# Fitting a nanobody to a DUF4258 protein

A surface that mixes charged and nonpolar side chains poses a double problem: a binder must cover the nonpolar patches without leaving charges buried and unpaired. The site here, on a DUF4258 domain-containing protein from Pseudomonadota, is such a mixture, spread over helix, strand and loop.

Target: MIRYDTHAEFQIVRRGIPLAWVEETLASPDETEVKDSKRSFLKCYTERGKMLRVVVRESDPRYVITAYFDRRKPCA

Starting nanobody: QVQLVESGGGLVQPGGSLRLSCAASGFTLRRAFMYWVRQAPGKGPEWLSHMIGAGGYEKYTDSVKGRFTISRDNAKNTLYLQMNSLKPDDTAVYYCVAAPFSSPGGEYWGQGTQVTVSS

Co-folded model of the target and the binder:
Amino acid sequence: MIRYDTHAEFQIVRRGIPLAWVEETLASPDETEVKDSKRSFLKCYTERGKMLRVVVRESDPRYVITAYFDRRKPCA
Amino acid sequence: QVQLVESGGGLVQPGGSLRLSCAASGFTLRRAFMYWVRQAPGKGPEWLSHMIGAGGYEKYTDSVKGRFTISRDNAKNTLYLQMNSLKPDDTAVYYCVAAPFSSPGGEYWGQGTQVTVSS
Repeated sequence: MIRYDTHAEFQIVRRGIPLAWVEETLASPDETEVKDSKRSFLKCYTERGKMLRVVVRESDPRYVITAYFDRRKPCA
Repeated sequence: QVQLVESGGGLVQPGGSLRLSCAASGFTLRRAFMYWVRQAPGKGPEWLSHMIGAGGYEKYTDSVKGRFTISRDNAKNTLYLQMNSLKPDDTAVYYCVAAPFSSPGGEYWGQGTQVTVSS
């Protein structure tokens, strides 16, 4: 089961990000990367024209730290 | 219902290789966090490796890094552990563990498969 760090779920929903999109991004990412000891999974959502970035703990990917649309990563 | 069935264990000499399989049913492997765990006699469980079933991310504990490879075949809904350069200290029961993305109850364990590394 996907778990959310303290306040992460609330803030993701507040940003207008469906939790189903967090799950889809983990299941079928377009891109992954590691930055600052954190793992990111990225997926293009054409409805928003941007890549959704889901950030998880490096030690256990079950734990979502945050998710947001990355303005520096437009969909192609 | 979620079910995990490990296979491929057995007796092998030091330096040998084995490939463990874990056939999953009741969930899609692509939509799960997947783990290999072993338990040697008289020791606590050791979490060896994990991946997200979609692929693109794999992690290993130091004791097996470079010798073991976690992989999957999403079409067969099956997780694998390739074990090379086996040592007597690798003797244990090996478990497949799954944490499906949306399934309640946390994680599911298979029955385990015995690996014995001995002359």

All structures, and all reported gains and losses, are computational estimates rather than measurements. Numbering is sequential along each chain, not by an antibody scheme. Swaps are always in the nanobody, and each design is compared with the parent, the best design so far.

## Glutamate in place of Tyr35, tyrosine in place of Phe101

These swaps probably impair binding severely. In the parent, Tyr35 of CDR1 hydrogen-bonds to target Asp60 and Arg62. Phe101 of CDR3 lies against target Ile2, Glu23, Leu26 and Ala27, and its backbone bonds to that of Ile2. The variant has no reliable pose, so its contacts are unknown.

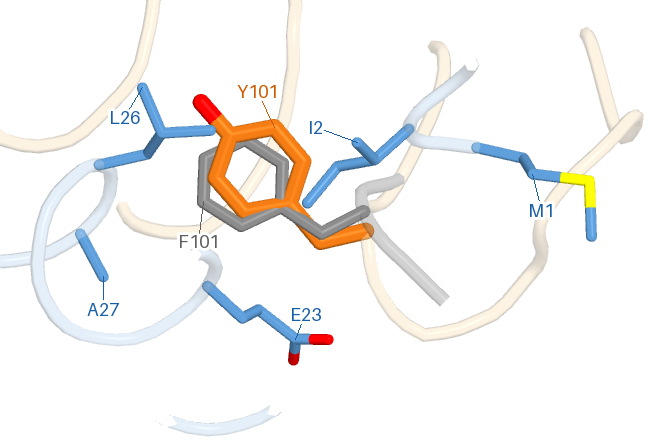
Tyrosine in place of Phe101, overlaid on the parent's pose near target Ile2, Glu23 and Leu26, with the old side chain gray, the new orange and the target blue. These views use one predicted model apiece and draw its polar contacts as dashes; the text follows the consensus of the predictions, so the two can differ.

## Tryptophan in place of Tyr57, lysine in place of Gly106

Modelled with the target, this variant is seemingly a much weaker binder, with no settled placement. Tyr57 of CDR2 rests on target Arg39, Phe41 and Pro61 and hydrogen-bonds to the Glu58 backbone, an arrangement tryptophan may not reproduce. Gly106 of CDR3 only grazes target Met1.

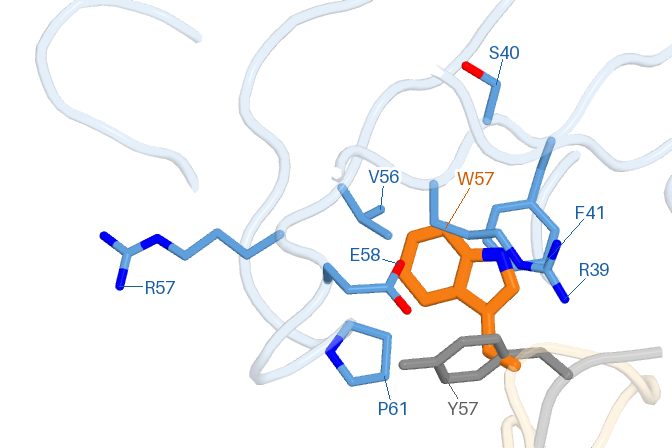
Tryptophan in place of Tyr57, overlaid on the parent's pose near target Arg39, Phe41 and Pro61.

## Alanine in place of Ile52, serine in place of Ala99

Of parent and variant, the better predicted binder is by far the parent. Ile52 of CDR2 covers target Phe41 and Pro61, which alanine may be too short to reach. Ala99 of CDR3 merely brushes target Met1 and Arg62. No dependable complex emerges.

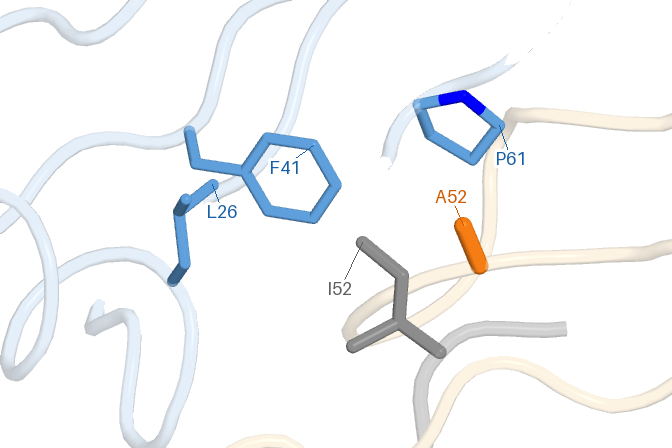
Alanine in place of Ile52, near target Leu26, Phe41 and Pro61.

## Tyrosine in place of Ile52, isoleucine in place of Phe101

Relative to the parent, these swaps seem to disfavor complex formation strongly, leaving the pose uncertain. One nonpolar contact gains a ring while another loses one, and either change of shape could spoil the fit.

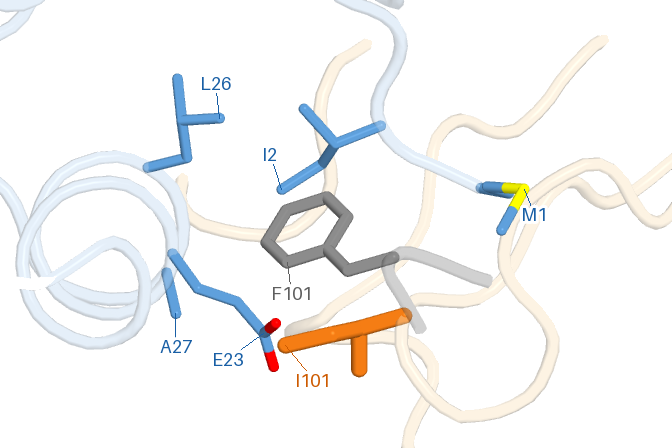
Isoleucine in place of Phe101, overlaid on the parent's pose near target Ile2 and Leu26.

## Glutamine in place of Arg31, leucine in place of Phe101

In sum, this design is a large predicted setback, without a credible pose. Neutral glutamine cannot keep the salt bridge from CDR1's Arg31 to target Glu23, and leucine lacks phenylalanine's flat face.

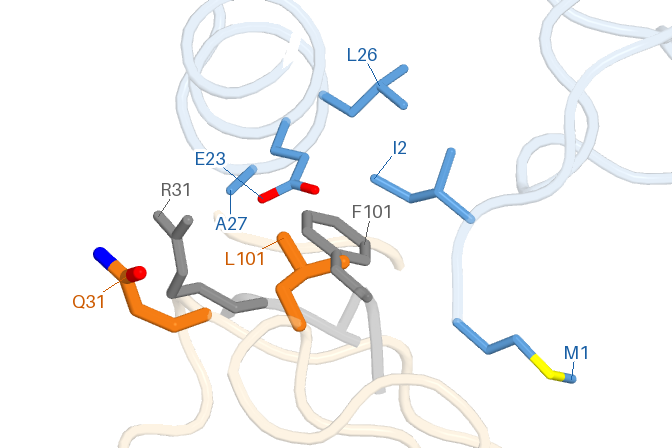
Leucine in place of Phe101 and glutamine in place of Arg31, near target Glu23, Leu26 and Ala27.

## Lysine in place of Tyr57, histidine in place of Ser102

This pair probably impairs binding greatly, and the geometry is unresolved. Lysine would remove a ring and put positive charge near target Arg39. Ser102 of CDR3 has only glancing contact with target Met1 and Glu23.

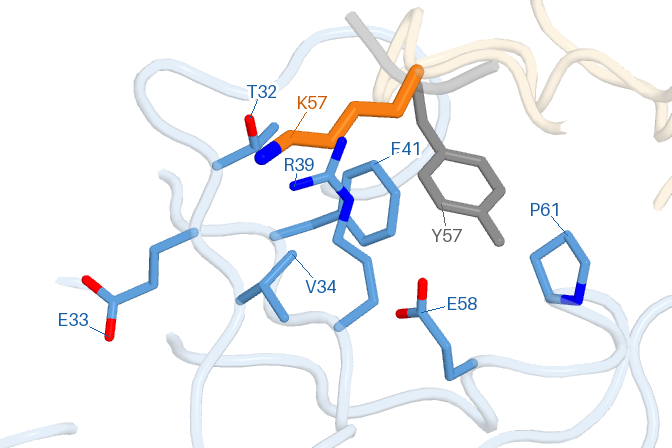
Lysine in place of Tyr57, overlaid on the parent's pose near target Arg39, Phe41 and Glu58.

## Glutamate in place of Tyr57, valine in place of Pro100

The modelled variant is seemingly a far weaker binder, with no trustworthy pose. Designs with either charge at 57 fare badly, suggesting that tyrosine's shape matters, though companion swaps cloud the inference. Pro100 of CDR3 bonds backbone to backbone with target Met1.

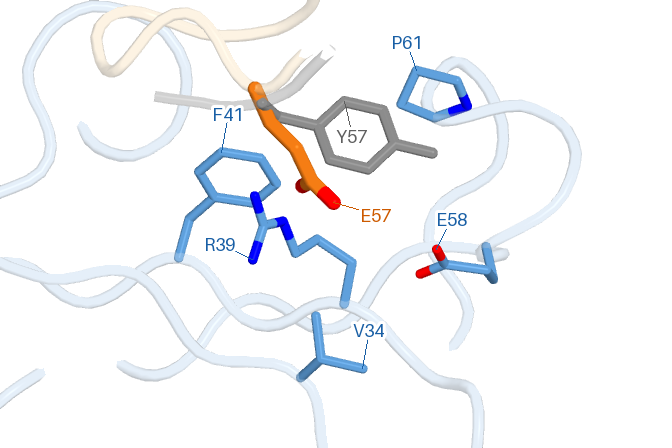
Glutamate in place of Tyr57, overlaid on the parent's pose near target Arg39, Phe41 and Glu58.

## Tryptophan in place of Gly106

Of the two, the parent is the better predicted binder. Glycine's faint contact with target Met1 does not explain this, and the variant cannot be placed reliably. The loop may need glycine's flexibility or small size.

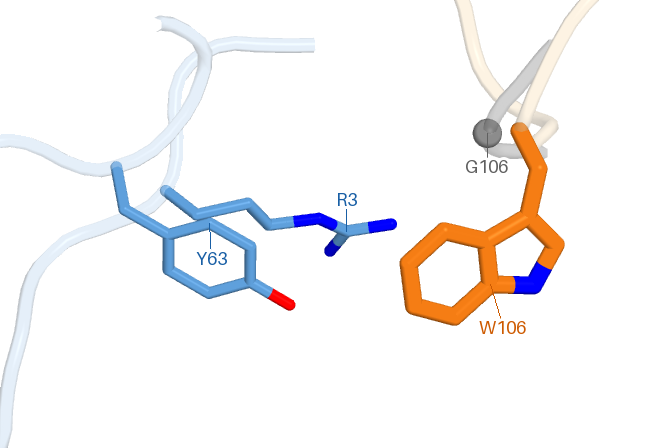
Tryptophan in place of Gly106, near target Arg3 and Tyr63.

## Leucine in place of Tyr35, glutamate in place of Gly106

These swaps seem to disfavor complex formation sharply, and no firm pose results. Leucine has no hydroxyl to offer target Asp60 and Arg62, but the loss of glycine could also be responsible.

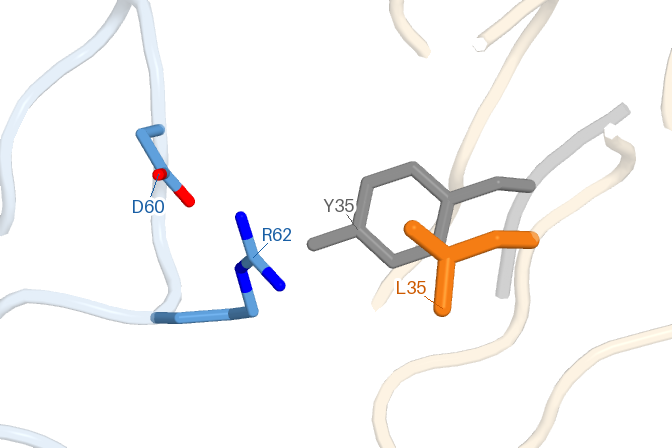
Leucine in place of Tyr35, near target Asp60 and Arg62.

## Tyrosine in place of Phe101

On its own, this swap amounts to a large predicted setback. One added hydroxyl leaves the pose in doubt, suggesting that the patch around target Ile2, Leu26 and Ala27 offers it no room or no polar partner.

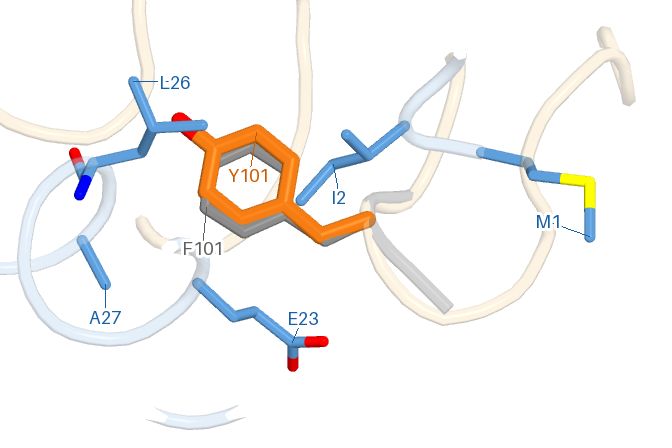
Tyrosine in place of Phe101, overlaid on the parent's pose near target Ile2, Leu26 and Ala27.

## Isoleucine in place of Phe101, lysine in place of Ser102

This pair probably impairs binding. Lysine might in principle reach target Glu23, but no convincing complex supports that. Isoleucine, although nonpolar, may fill the ring's place poorly.

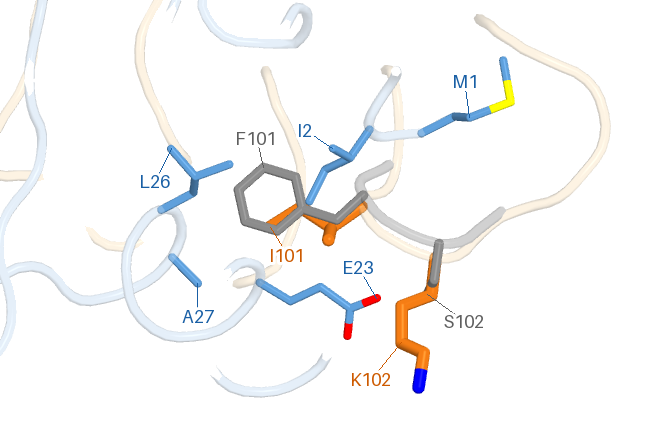
Isoleucine in place of Phe101 and lysine in place of Ser102, near target Ile2, Glu23 and Leu26.

## Glutamate in place of Ala99

Modelled in complex, this variant is seemingly a stronger binder, and it becomes the parent. Where alanine hardly made contact, glutamate forms salt bridges with target Arg3 and Arg62 and hydrogen-bonds to the Met1 backbone.

Elsewhere, the binder's Tyr35 and Glu107 lose their bonds to target Arg62, and its Lys59 nears the like charge of target Arg39. Binder Arg31 gains a salt bridge to target Glu24, and binder Tyr57 settles against target Glu58. A carboxylate serving both arginines apparently outweighs the costs.

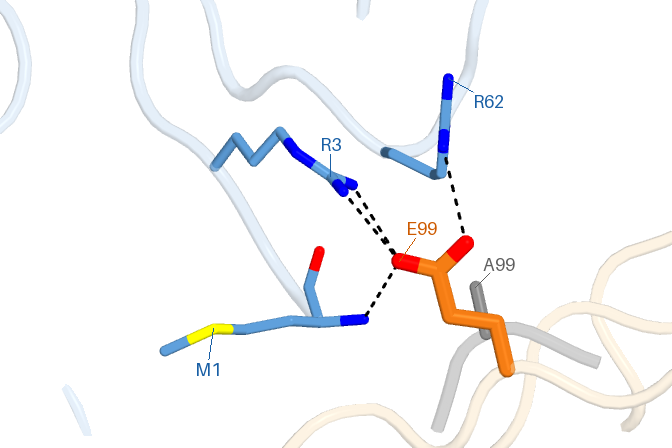
Glutamate in place of Ala99, near target Met1, Arg3 and Arg62.

## Asparagine in place of Arg31, arginine in place of Gly55

Between these two, the parent is predicted to bind far better. Asparagine cannot keep Arg31's salt bridges to target Glu23 and Glu24, while arginine adds bulk where CDR2's Gly55 skims target Phe41. The variant's orientation is uncertain.

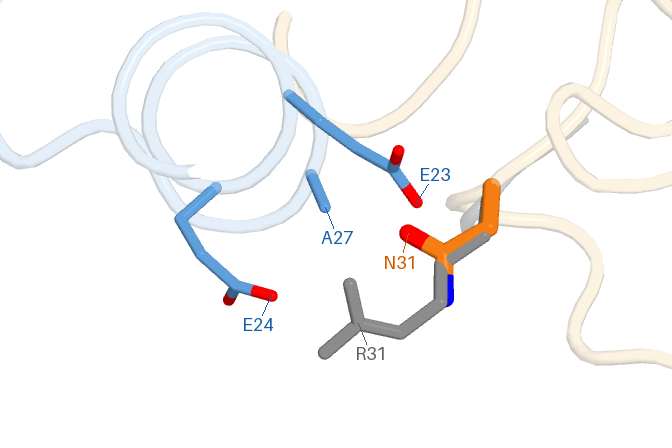
Asparagine in place of Arg31, overlaid on the parent's pose near target Glu23, Glu24 and Ala27.

## Valine in place of Ile52, serine in place of Pro104

Relative to the parent, these swaps seem to favor complex formation, and both carry forward. Valine keeps isoleucine's branched shape and its hold on target Phe41 and Pro61. Serine in CDR3 just reaches target Met1, where proline had no steady contact. Such small differences do not explain the gain.

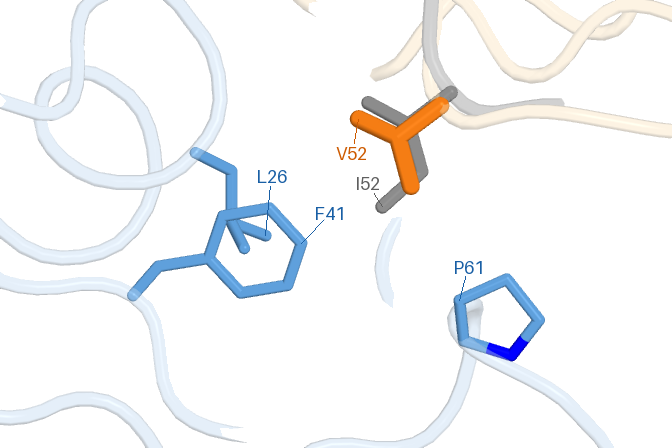
Valine in place of Ile52, near target Leu26, Phe41 and Pro61.

## Glutamine in place of Pro100, lysine in place of Ser103

Overall, this design is a predicted improvement and becomes the parent. Glutamine preserves the backbone bond to target Met1. Lysine, also in CDR3, lies against that methionine, which serine only brushed. Its long hydrocarbon stem may help, but neither swap is tested alone.

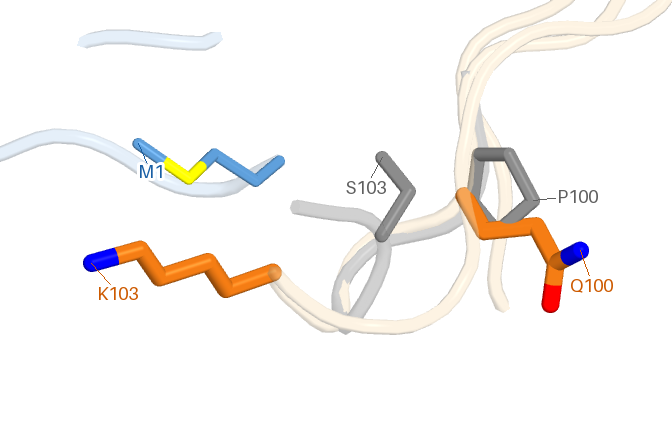
Glutamine in place of Pro100 and lysine in place of Ser103, near target Met1.

## Tryptophan in place of Tyr35, phenylalanine in place of Gly56

These swaps probably impair binding. Tryptophan leans on target Arg62, which Tyr35 now scarcely touches. Phenylalanine in CDR2 meets target Pro29 and Thr32, but glycine's backbone bond to target Arg39 disappears. Binder Tyr57 and Lys59 stop packing against target Glu58, and new contacts elsewhere apparently fail to compensate.

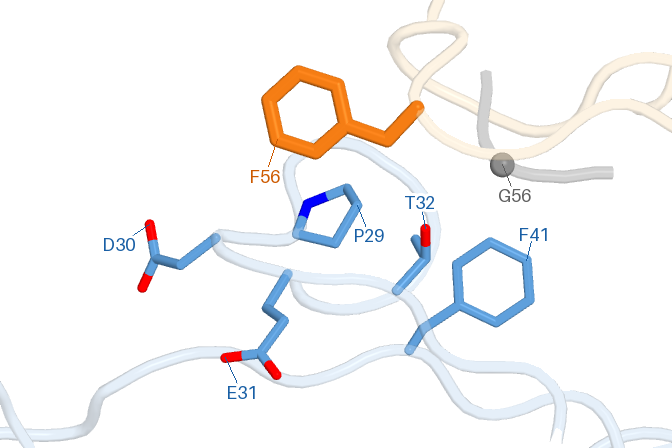
Phenylalanine in place of Gly56, near target Pro29, Thr32 and Phe41.

## Tryptophan in place of Tyr35, threonine in place of Ser102

The modelled variant is seemingly a weaker binder. Tryptophan again meets target Arg62, and threonine trades serine's slight contact with target Met1 for packing on Glu23. These contacts leave the decline unexplained.

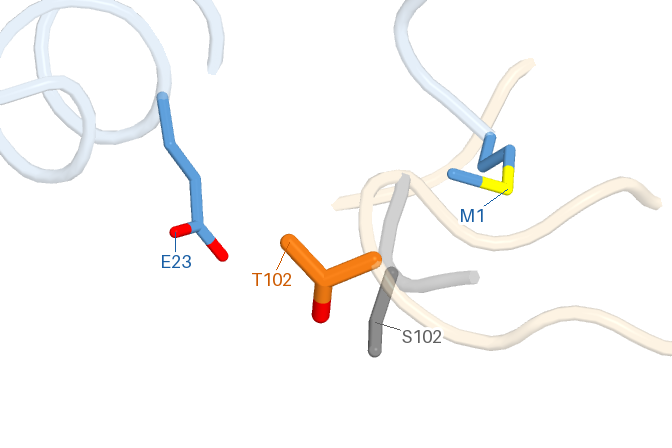
Threonine in place of Ser102, near target Met1 and Glu23.

## Phenylalanine in place of Gly56

Of the two, the better predicted binder is the parent. The ring touches target Pro29, Thr32 and Phe41, and this time the backbone bond to Arg39 survives. Lost contacts therefore cannot account for the result; the loop may need a conformation that suits glycine.

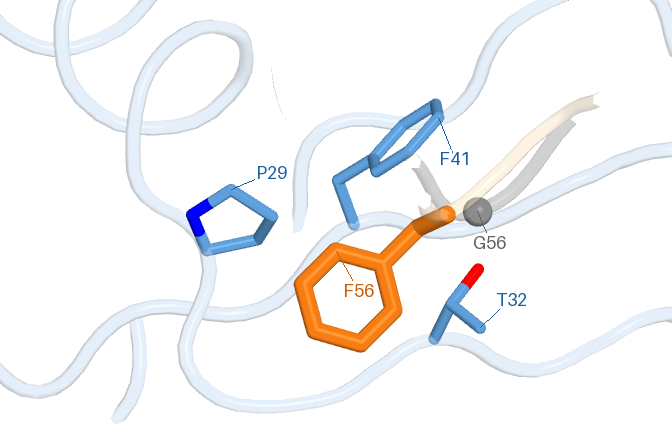
Phenylalanine in place of Gly56, near target Pro29, Thr32 and Phe41.

## What the target asks of a binder

The best design carries Val52, Glu99, Gln100, Lys103 and Ser104. It has a confidently modelled interface and is predicted to bind far better than the starting nanobody.

Final nanobody: QVQLVESGGGLVQPGGSLRLSCAASGFTLRRAFMYWVRQAPGKGPEWLSHMVGAGGYEKYTDSVKGRFTISRDNAKNTLYLQMNSLKPDDTAVYYCVAEQFSKSGGEYWGQGTQVTVSS

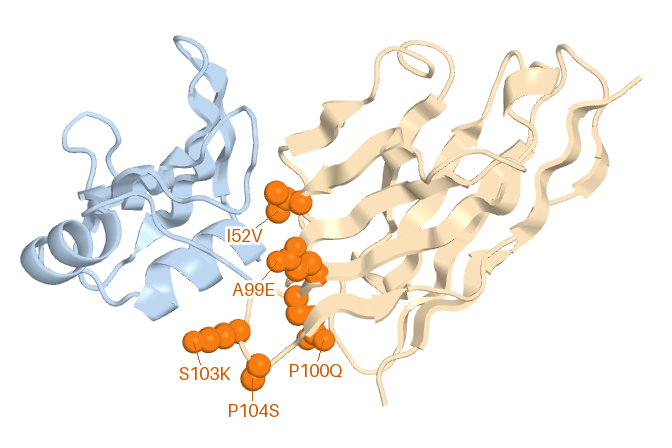
The final complex, with the target pale blue, the binder pale orange and side chains that differ from the start as orange spheres.

The predictions favor phenylalanine at binder position 101 against target Ile2, Leu26 and Ala27, and glutamate at 99 to pair with target Arg3 and Arg62. The backbones of 100 and 101 bond to the target's N-terminus, where Lys103 covers Met1.

Around target Pro61, they favor a modest branched side chain at 52 and tyrosine at 57, supported by the binder's untested Phe33 and His50. Binder Arg31 and Lys59 supply positive charges for target Glu23 and Glu58, respectively.

The clearest things to avoid are a hydroxyl on the ring at 101 and bulky aromatics in place of Gly56 or Gly106. Replacing Arg31, Tyr35 or Tyr57 also fares poorly in the predictions, although only in paired swaps. Added contact alone does not ensure a better predicted binder.